Changing an antibody Fv against a TfoX N-terminal domain-containing protein

The target, from Nitrososphaera sp., had this sequence: MEKEQELFASIVKKMSRHKGVKAGRMMSAPGITSGGKVFAFYWKKEMIFRLGKEFDAVAFGLKEWHLLNPFKERPPMAGWFCVPYSESRHWEELARRALKALRASGPSV

The starting heavy and light variable domains were: VH: EVQLVESGGGLVQPGGSLRLSCAASGFTFNDYNAHWVRQAPGKGLEWVGALVLEALPVYNSNLKSRFTISRDTSKNTVYLQMNSLRAEDTAVYYCAREKSDVEPNELTYWGQGTLVTVSS VL: DIQMTQSPSSLSASVGDRVTITCRASESNEDGLSWYQQKPGKAPKLLIYNAKTLQSGVPSRFSGSGSGTDFTLTISSLQPEDFATYYCKQNGLFQATFGQGTKVEIK

Folding the sequences together gives this model.
């Protein structure tokens, strides 16, 4: 297992200590869920976080990042942030922030 | 029990439009990725698209902008809007749900399908 | 898009035979590969996911193998109820592709 995947796996383990948080998948990519909803996943040596449209990556201190853009003919997906392994010291905190954002915006019930 | 029921199929002329519905019961559809899969008569399965991340539609690139997937959470229903229909769009259209949040997009629940026929 | 090449397109076999069906993906990836069975007039049924994991309720004579771009479904001892068409399905990030199918006929 490569070091990028090992770090991701350790973050999943730590995040799973939160109630209702489990390992999951975003289609083919391994991910992290809360109440069945993905808030972070791993793809091609990056982590992708559902941080919301109001998240300011520059103010947070990320030096390398981009918005998720799986469709060449469509604009990037606002609120989903791809963070390369070169910024991986931030991955765990970003996962916590994504979980908080999900819980603040999730449907009642 | 989990059930998916497709409706809205029928005969339509080339160039026309049709909206298919997939009504779910026994679970909250918004909590799972939903898929549309079609099968032309005598042919294989073709993935049409899905709703992932609650509301993000993704599509088979060969079907490009003609098809739109959406949902109505108040009706527990997912839709497939098909525009500019062509003869090659004639197929049975299936709605399917992923197995679980741990094994997403592994399609364990399927409707019985609805037939769309595009013919002059 | 990931393209899936499934072979053979059809085969005939006797009850008790070992049957092997292959899929090749156009790209190597970590994506789950799954196998589906479809009988005439019915919706497909999931048999195997993550290339090798047997879905609950599926007989142990079904097995999956392979990784990267090359995957195999094996039926170790074909039964009369295994007469069906089989499809592989590969997920990519935000897309999925079925193979064209393999029709298995019992002699």

Residues are numbered sequentially along each chain. Antibody residues are marked heavy or light, and all others belong to the target. Every structure, and every verdict on whether binding rose, fell or held steady, came from computation rather than measurement.

The site combined nonpolar strand residues (Met26, Phe41, Trp43, Trp80) with loops carrying Met27, Ser28 and the stretch from Leu68 to Met77. Arg25, Lys37, Arg50 and Arg74 supplied positive charge. The antibody met it mainly through CDR-H2, CDR-H3 and CDR-L3. Each mutant was made from, and compared with, the working design, meaning the best so far.

1. The first mutant combined heavy Pro57Ile (CDR-H2), light Gly32Tyr (CDR-L1) and light Gly92Phe (CDR-L3). The proline had grazed Phe71 and Arg74, light Gly32 Arg25, and light Gly92 Met27 and Ser28. The set was predicted to weaken affinity for the target and was dropped. The mutant could not be placed reliably. Glycine and proline often set a loop's shape, so replacing them may have distorted the loops.

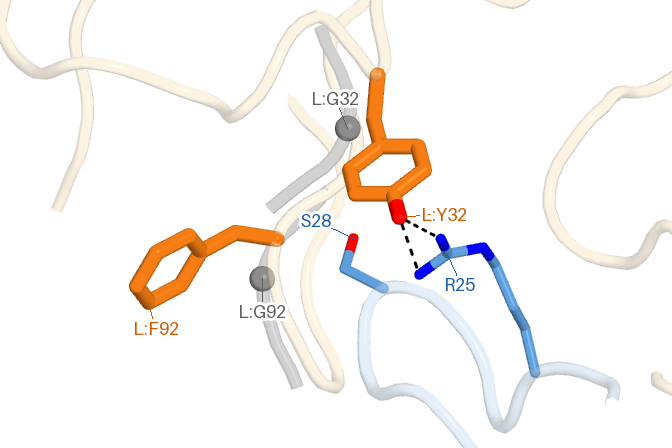
Light Gly92Phe and Gly32Tyr near Arg25 and Ser28, with old side chains gray, new ones orange and target residues blue. Each close-up shows one of several predicted models, with close polar atoms joined by dashes; the description keeps to bonds found in a majority of the models.

2. Heavy Leu53Ile and Glu54Phe came with light Phe94Arg. Heavy Leu53 had rested on Met26, Val38 and Trp80, heavy Glu54 had salt-bridged Lys37 and Arg50, and light Phe94 had lain against Met26, Leu68 and Pro70. When these changes were introduced, the modelled complex was weaker, and they were discarded. No dependable pose emerged. Removing an acid from a basic patch and putting charge on a greasy one were both plausible causes.

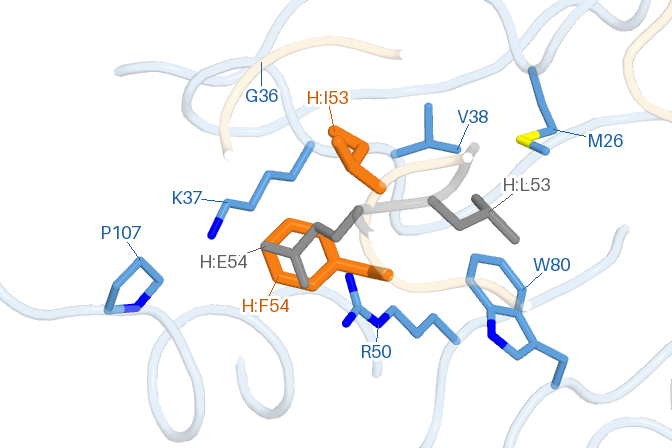
Heavy Glu54Phe and Leu53Ile, overlaid on the earlier pose, near Met26, Lys37, Val38, Arg50 and Trp80.

3. Heavy Leu56Tyr replaced a CDR-H2 leucine that had leaned on Met77. There was reason to expect stronger binding, and this mutant became the working design. The tyrosine spread across Pro70, Phe71, Arg74 and Met77 and hydrogen-bonded to Arg74. The heavy Pro57 backbone also bonded to Arg74, and light Asp31 gained a salt bridge with Arg25. A flat ring with a polar tip probably suited this partly greasy, partly charged loop.

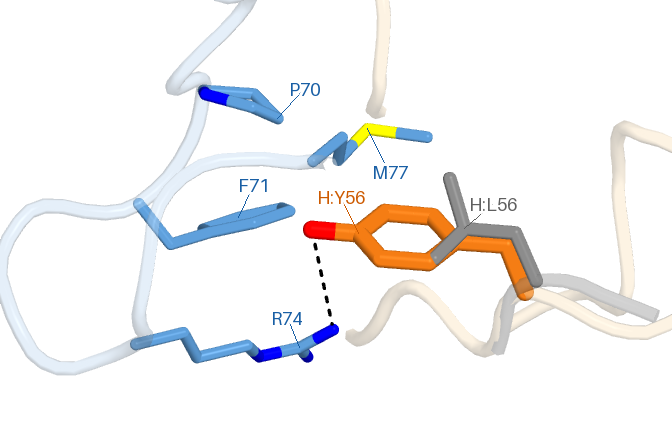
Heavy Leu56Tyr beside Pro70, Phe71, Arg74 and Met77.

4. Heavy Asn105Ser (CDR-H3) was joined by light Gly32Thr and Asn91Ile. Heavy Asn105 had contacted Met27, light Gly32 had brushed Ser28, and light Asn91 had brushed both. The trio improved predicted affinity and was carried forward. The isoleucine settled against Met27 and Ser28, the serine still met Met27, and the threonine made no lasting contact. Better nonpolar cover of Met27 may have outweighed the loss of light Asp31's salt bridge, though no change was tested alone.

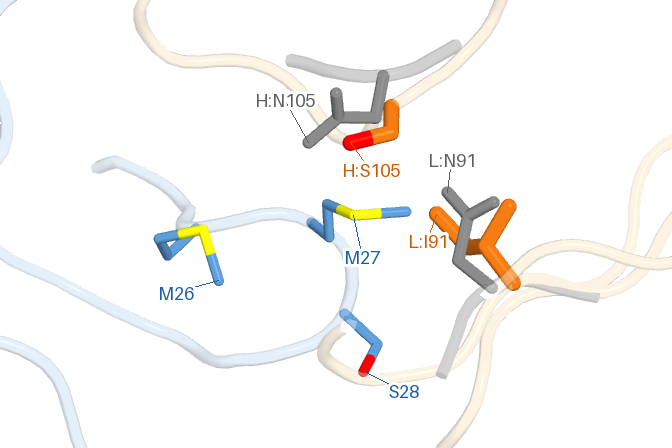
Light Asn91Ile and heavy Asn105Ser around Met26, Met27 and Ser28.

5. Light Ile91Tyr, Leu93Met and Phe94Val all altered CDR-L3. The isoleucine had covered Met27 and Ser28, the leucine Met26, Phe41 and Trp43, and the phenylalanine Met26, Leu68 and Pro70. With these changes the computed complex was much weaker, so the working design stayed. The pose was too uncertain to read contacts from. All the new residues were largely nonpolar, suggesting that shape mattered here too.

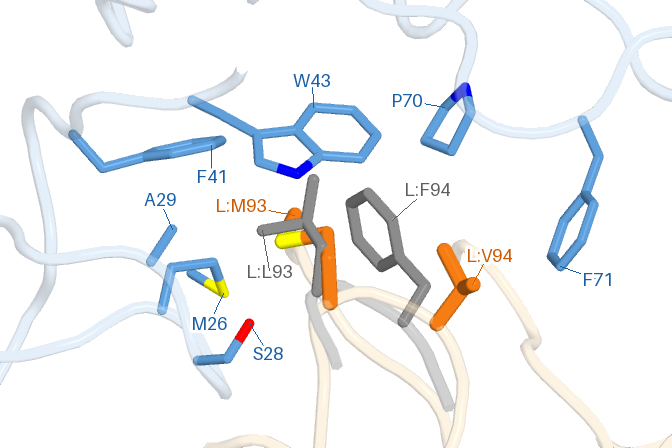
Light Leu93Met and Phe94Val near Met26, Phe41, Trp43, Pro70 and Phe71.

6. Heavy Leu53Arg and Tyr56Glu came with light Leu93Ser. The old residues had covered, respectively, Met26 and Trp80, the Pro70 to Met77 loop, and Met26, Phe41 and Trp43. Binding was expected to be far weaker, and the mutant was set aside. The pose shifted: the arginine bonded to the Gly36 backbone, the glutamate retained only Met77, and the serine bonded to Trp43. Heavy Glu54 lost its Arg50 salt bridge. New hydrogen bonds apparently could not repay the lost nonpolar contact.

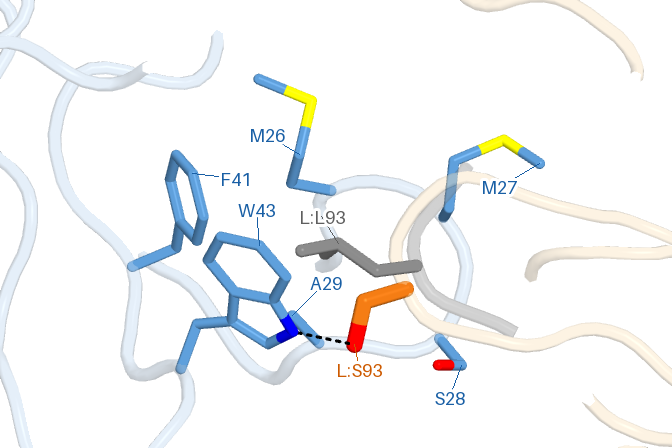
Light Leu93Ser near Met26, Ser28, Phe41 and Trp43.

7. Heavy Ser105Ile enlarged a residue that had sat against Met27. It was predicted to lower affinity and was not kept. Although greasier, the isoleucine only skimmed Met27, so its branched side chain may have fitted the space poorly.

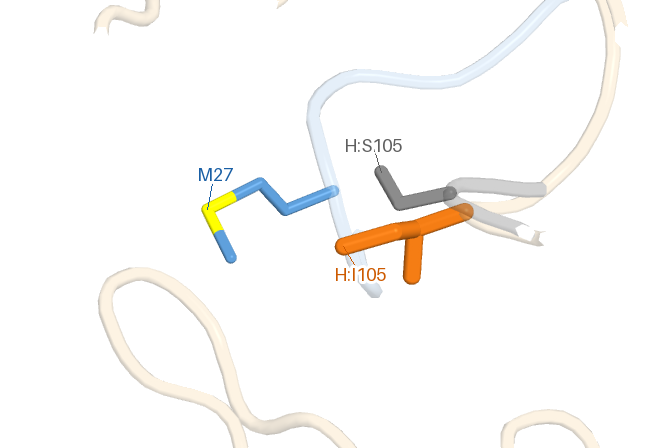
Heavy Ser105Ile next to Met27.

8. Heavy Tyr56Trp replaced the ring that had spanned Pro70, Phe71, Arg74 and Met77. With tryptophan there, the modelled complex was much weaker, and tyrosine stayed. The larger ring reached the same residues but lacked the hydrogen bond to Arg74. That loss, or the extra bulk, may have been responsible.

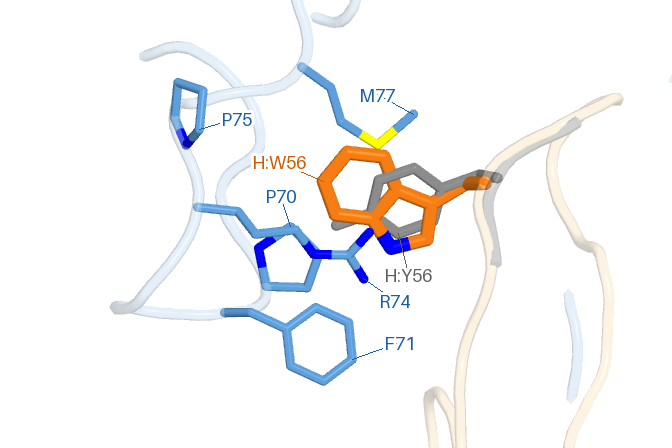
Heavy Tyr56Trp with Pro70, Phe71, Arg74, Pro75 and Met77.

9. Heavy Val102Pro changed a CDR-H3 residue in glancing contact with Lys22 through Arg25 and with Thr33. There was reason to expect far stronger binding, and this became the working design. The proline merely grazed Ala23 and Gly24, while light Phe94 gained contact with Phe71. These contacts hardly explained so large a gain. Proline restricts the backbone and may have held the loop in a favorable shape.

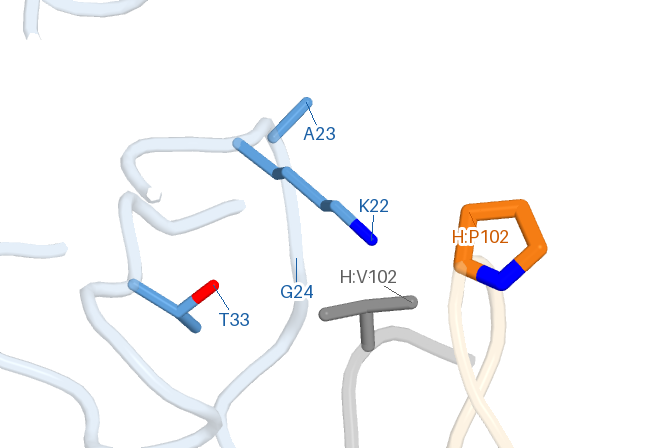
Heavy Val102Pro near Lys22, Ala23, Gly24 and Thr33.

10. Light Leu93Gly removed the side chain lying against Met26, Phe41 and Trp43. Predicted affinity fell sharply, and the leucine was retained. The glycine kept a backbone hydrogen bond to Ser28, but the pose moved, and light Gly92 lost its backbone-to-backbone bond with that residue. The leucine had probably anchored the loop by filling this hydrophobic patch.

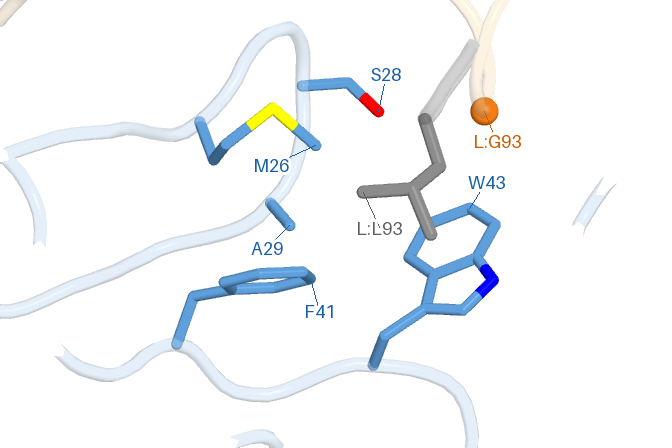
Light Leu93Gly facing Met26, Ser28, Phe41 and Trp43.

11. Heavy Asp31Asn (CDR-H1) and Pro57Gly accompanied light Leu93Tyr. The aspartate had salt-bridged Lys37, the proline's backbone had bonded to Arg74, and the leucine had occupied its hydrophobic patch. The computed complex was weaker, and the changes were dropped. The glycine preserved the backbone bond, but the asparagine only brushed Lys37, and the tyrosine met Ala29 and Trp43 while losing Met26 and Phe41. Lost charge pairing or poorer fit could each have contributed.

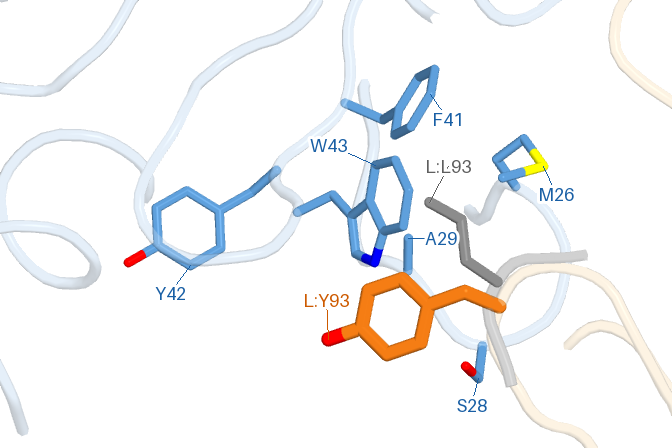
Light Leu93Tyr among Met26, Ala29, Phe41 and Trp43.

12. Heavy Asn30Ser and Glu103Arg were combined with light Leu93Gly. The asparagine had lightly touched Lys37 and the glutamate Arg25, while the leucine had covered Met26, Phe41 and Trp43. Binding was expected to be far weaker, and the mutant was discarded. Its placement was uncertain. Light Leu93Gly had been very costly alone, so little could be learned about the heavy changes.

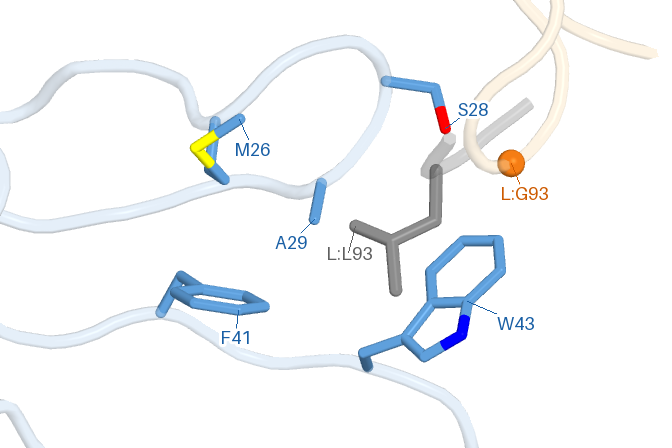
Light Leu93Gly near Met26, Ala29, Phe41 and Trp43.

13. Light Glu30Ser altered a CDR-L1 residue with no persistent target contact. It left predicted affinity about as it was, and the working design stood. The serine made no lasting contact either, so this position seemed to lie outside the interface.

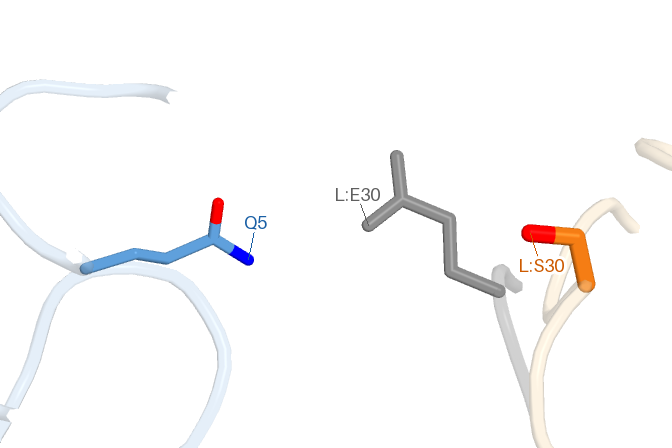
Light Glu30Ser with Gln5 of the target.

14. This mutant carried heavy Glu54Asp, Pro57Gly and Glu103Arg. Heavy Glu54 had lain along Lys37 and paired with Arg50, heavy Pro57 had bonded to Arg74, and heavy Glu103 had grazed Arg25. The modelled complex was much weaker, and none was kept. The links to Arg50 and Arg74 survived, but the shorter aspartate lost Lys37, and the new arginine pressed against Arg25. Repulsion between like charges was a likely contributor, as was a looser CDR-H2.

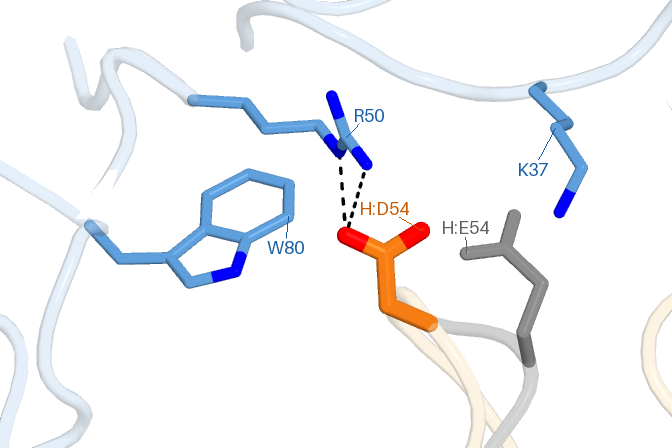
Heavy Glu54Asp near Lys37, Arg50 and Trp80.

15. Heavy Tyr59Gln and Glu98Arg came with light Leu93Met. The tyrosine had no stable contact by then, the glutamate had skimmed Met27, and the leucine had covered Met26, Phe41 and Trp43. There was reason to expect weaker binding, and the mutant was dropped. The glutamine bonded to Arg74, the arginine bonded to the Arg25 backbone, and the methionine kept the leucine's partners and added Ala29. However, heavy Asp31 lost its salt bridge, light Ile91 lost Ser28 and light Phe94 lost Leu68, which may have outweighed the gains.

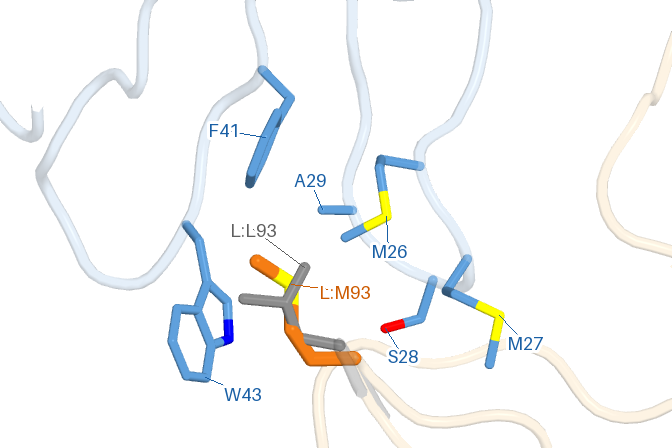
Light Leu93Met against Met26, Ala29, Phe41 and Trp43.

16. Heavy Val58Pro replaced a CDR-H2 residue that had rested on Phe71. It was predicted to weaken affinity greatly and was not adopted. The proline contacted Met27 instead, the salt bridges to Lys37 and Arg50 disappeared, and heavy Tyr56 lost Pro70. Such scattered losses suggested that proline had bent the backbone unfavorably.

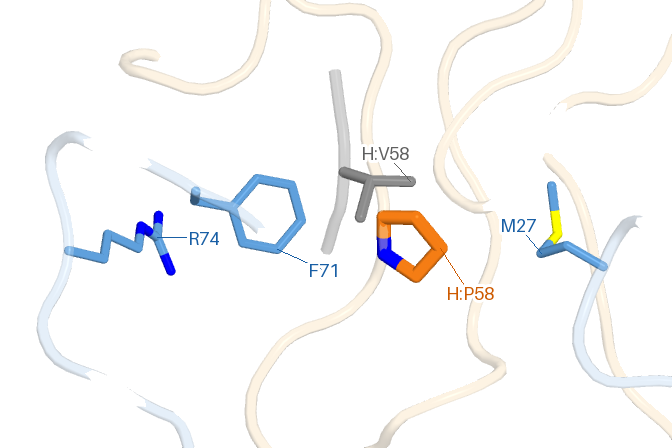
Heavy Val58Pro near Met27, Phe71 and Arg74.

17. Heavy Leu53Pro and Pro57Asp were combined with light Leu93Tyr. Heavy Leu53 had met Met26 and Trp80, heavy Pro57 had bonded to Arg74, and light Leu93 had met Met26, Phe41 and Trp43. The computed complex was far weaker, and the working design stayed. No trustworthy pose was found. Reshaping CDR-H2 while removing both leucines from Met26 may have disrupted the fit.

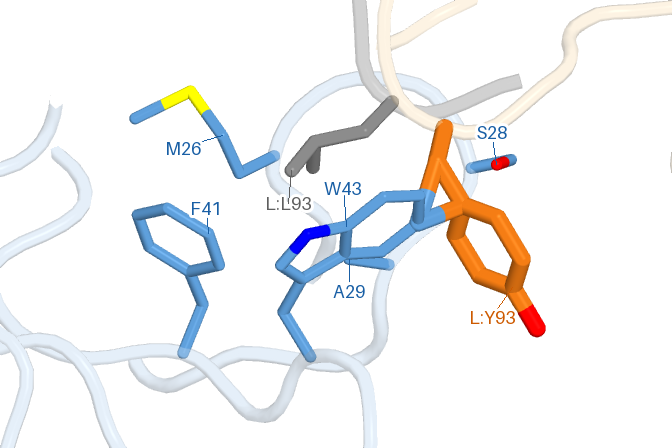
Light Leu93Tyr near Met26, Ser28, Phe41 and Trp43.

The best design was mutant 9, carrying heavy Leu56Tyr, Val102Pro and Asn105Ser with light Gly32Thr and Asn91Ile. It had a confidently modelled interface and was predicted to bind far better than the start. Its sequences were: VH: EVQLVESGGGLVQPGGSLRLSCAASGFTFNDYNAHWVRQAPGKGLEWVGALVLEAYPVYNSNLKSRFTISRDTSKNTVYLQMNSLRAEDTAVYYCAREKSDPEPSELTYWGQGTLVTVSS VL: DIQMTQSPSSLSASVGDRVTITCRASESNEDTLSWYQQKPGKAPKLLIYNAKTLQSGVPSRFSGSGSGTDFTLTISSLQPEDFATYYCKQIGLFQATFGQGTKVEIK

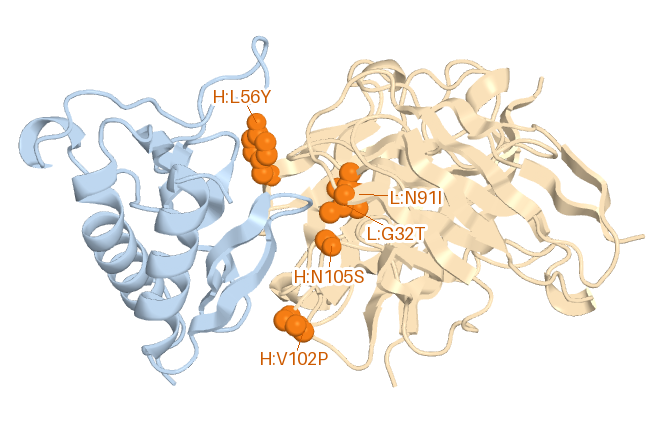
The final complex, with the target pale blue, the antibody pale orange and side chains that differ from the start as orange spheres.

The predictions favored close-fitting nonpolar side chains around Met26 and Met27: heavy Val52 and Leu53, and light Ile91, Leu93 and Phe94. Light Leu93 also covered Phe41 and Trp43, and every mutant that replaced it fared worse, though only glycine was tested alone. The Pro70 to Met77 loop preferred tyrosine at heavy 56 to leucine or tryptophan, even though that tyrosine's hydrogen bond was not evident in the final model. Heavy Val58 supported it against Phe71.

Around this core, the favored design placed acids at heavy 31 and 54 opposite Lys37 and Arg50, with backbone hydrogen bonds from light Gly92 and Leu93 to Ser28 and from heavy Pro57 to Arg74. In CDR-H3, heavy Pro104 rested on Arg25, and the predictions preferred proline at heavy 102 and serine over isoleucine at heavy 105. They argued against proline at heavy 58 and against stripping the side chain from light 93. Less directly, through combined changes, they also argued against making the nonpolar core polar or adding arginine to face this already basic surface.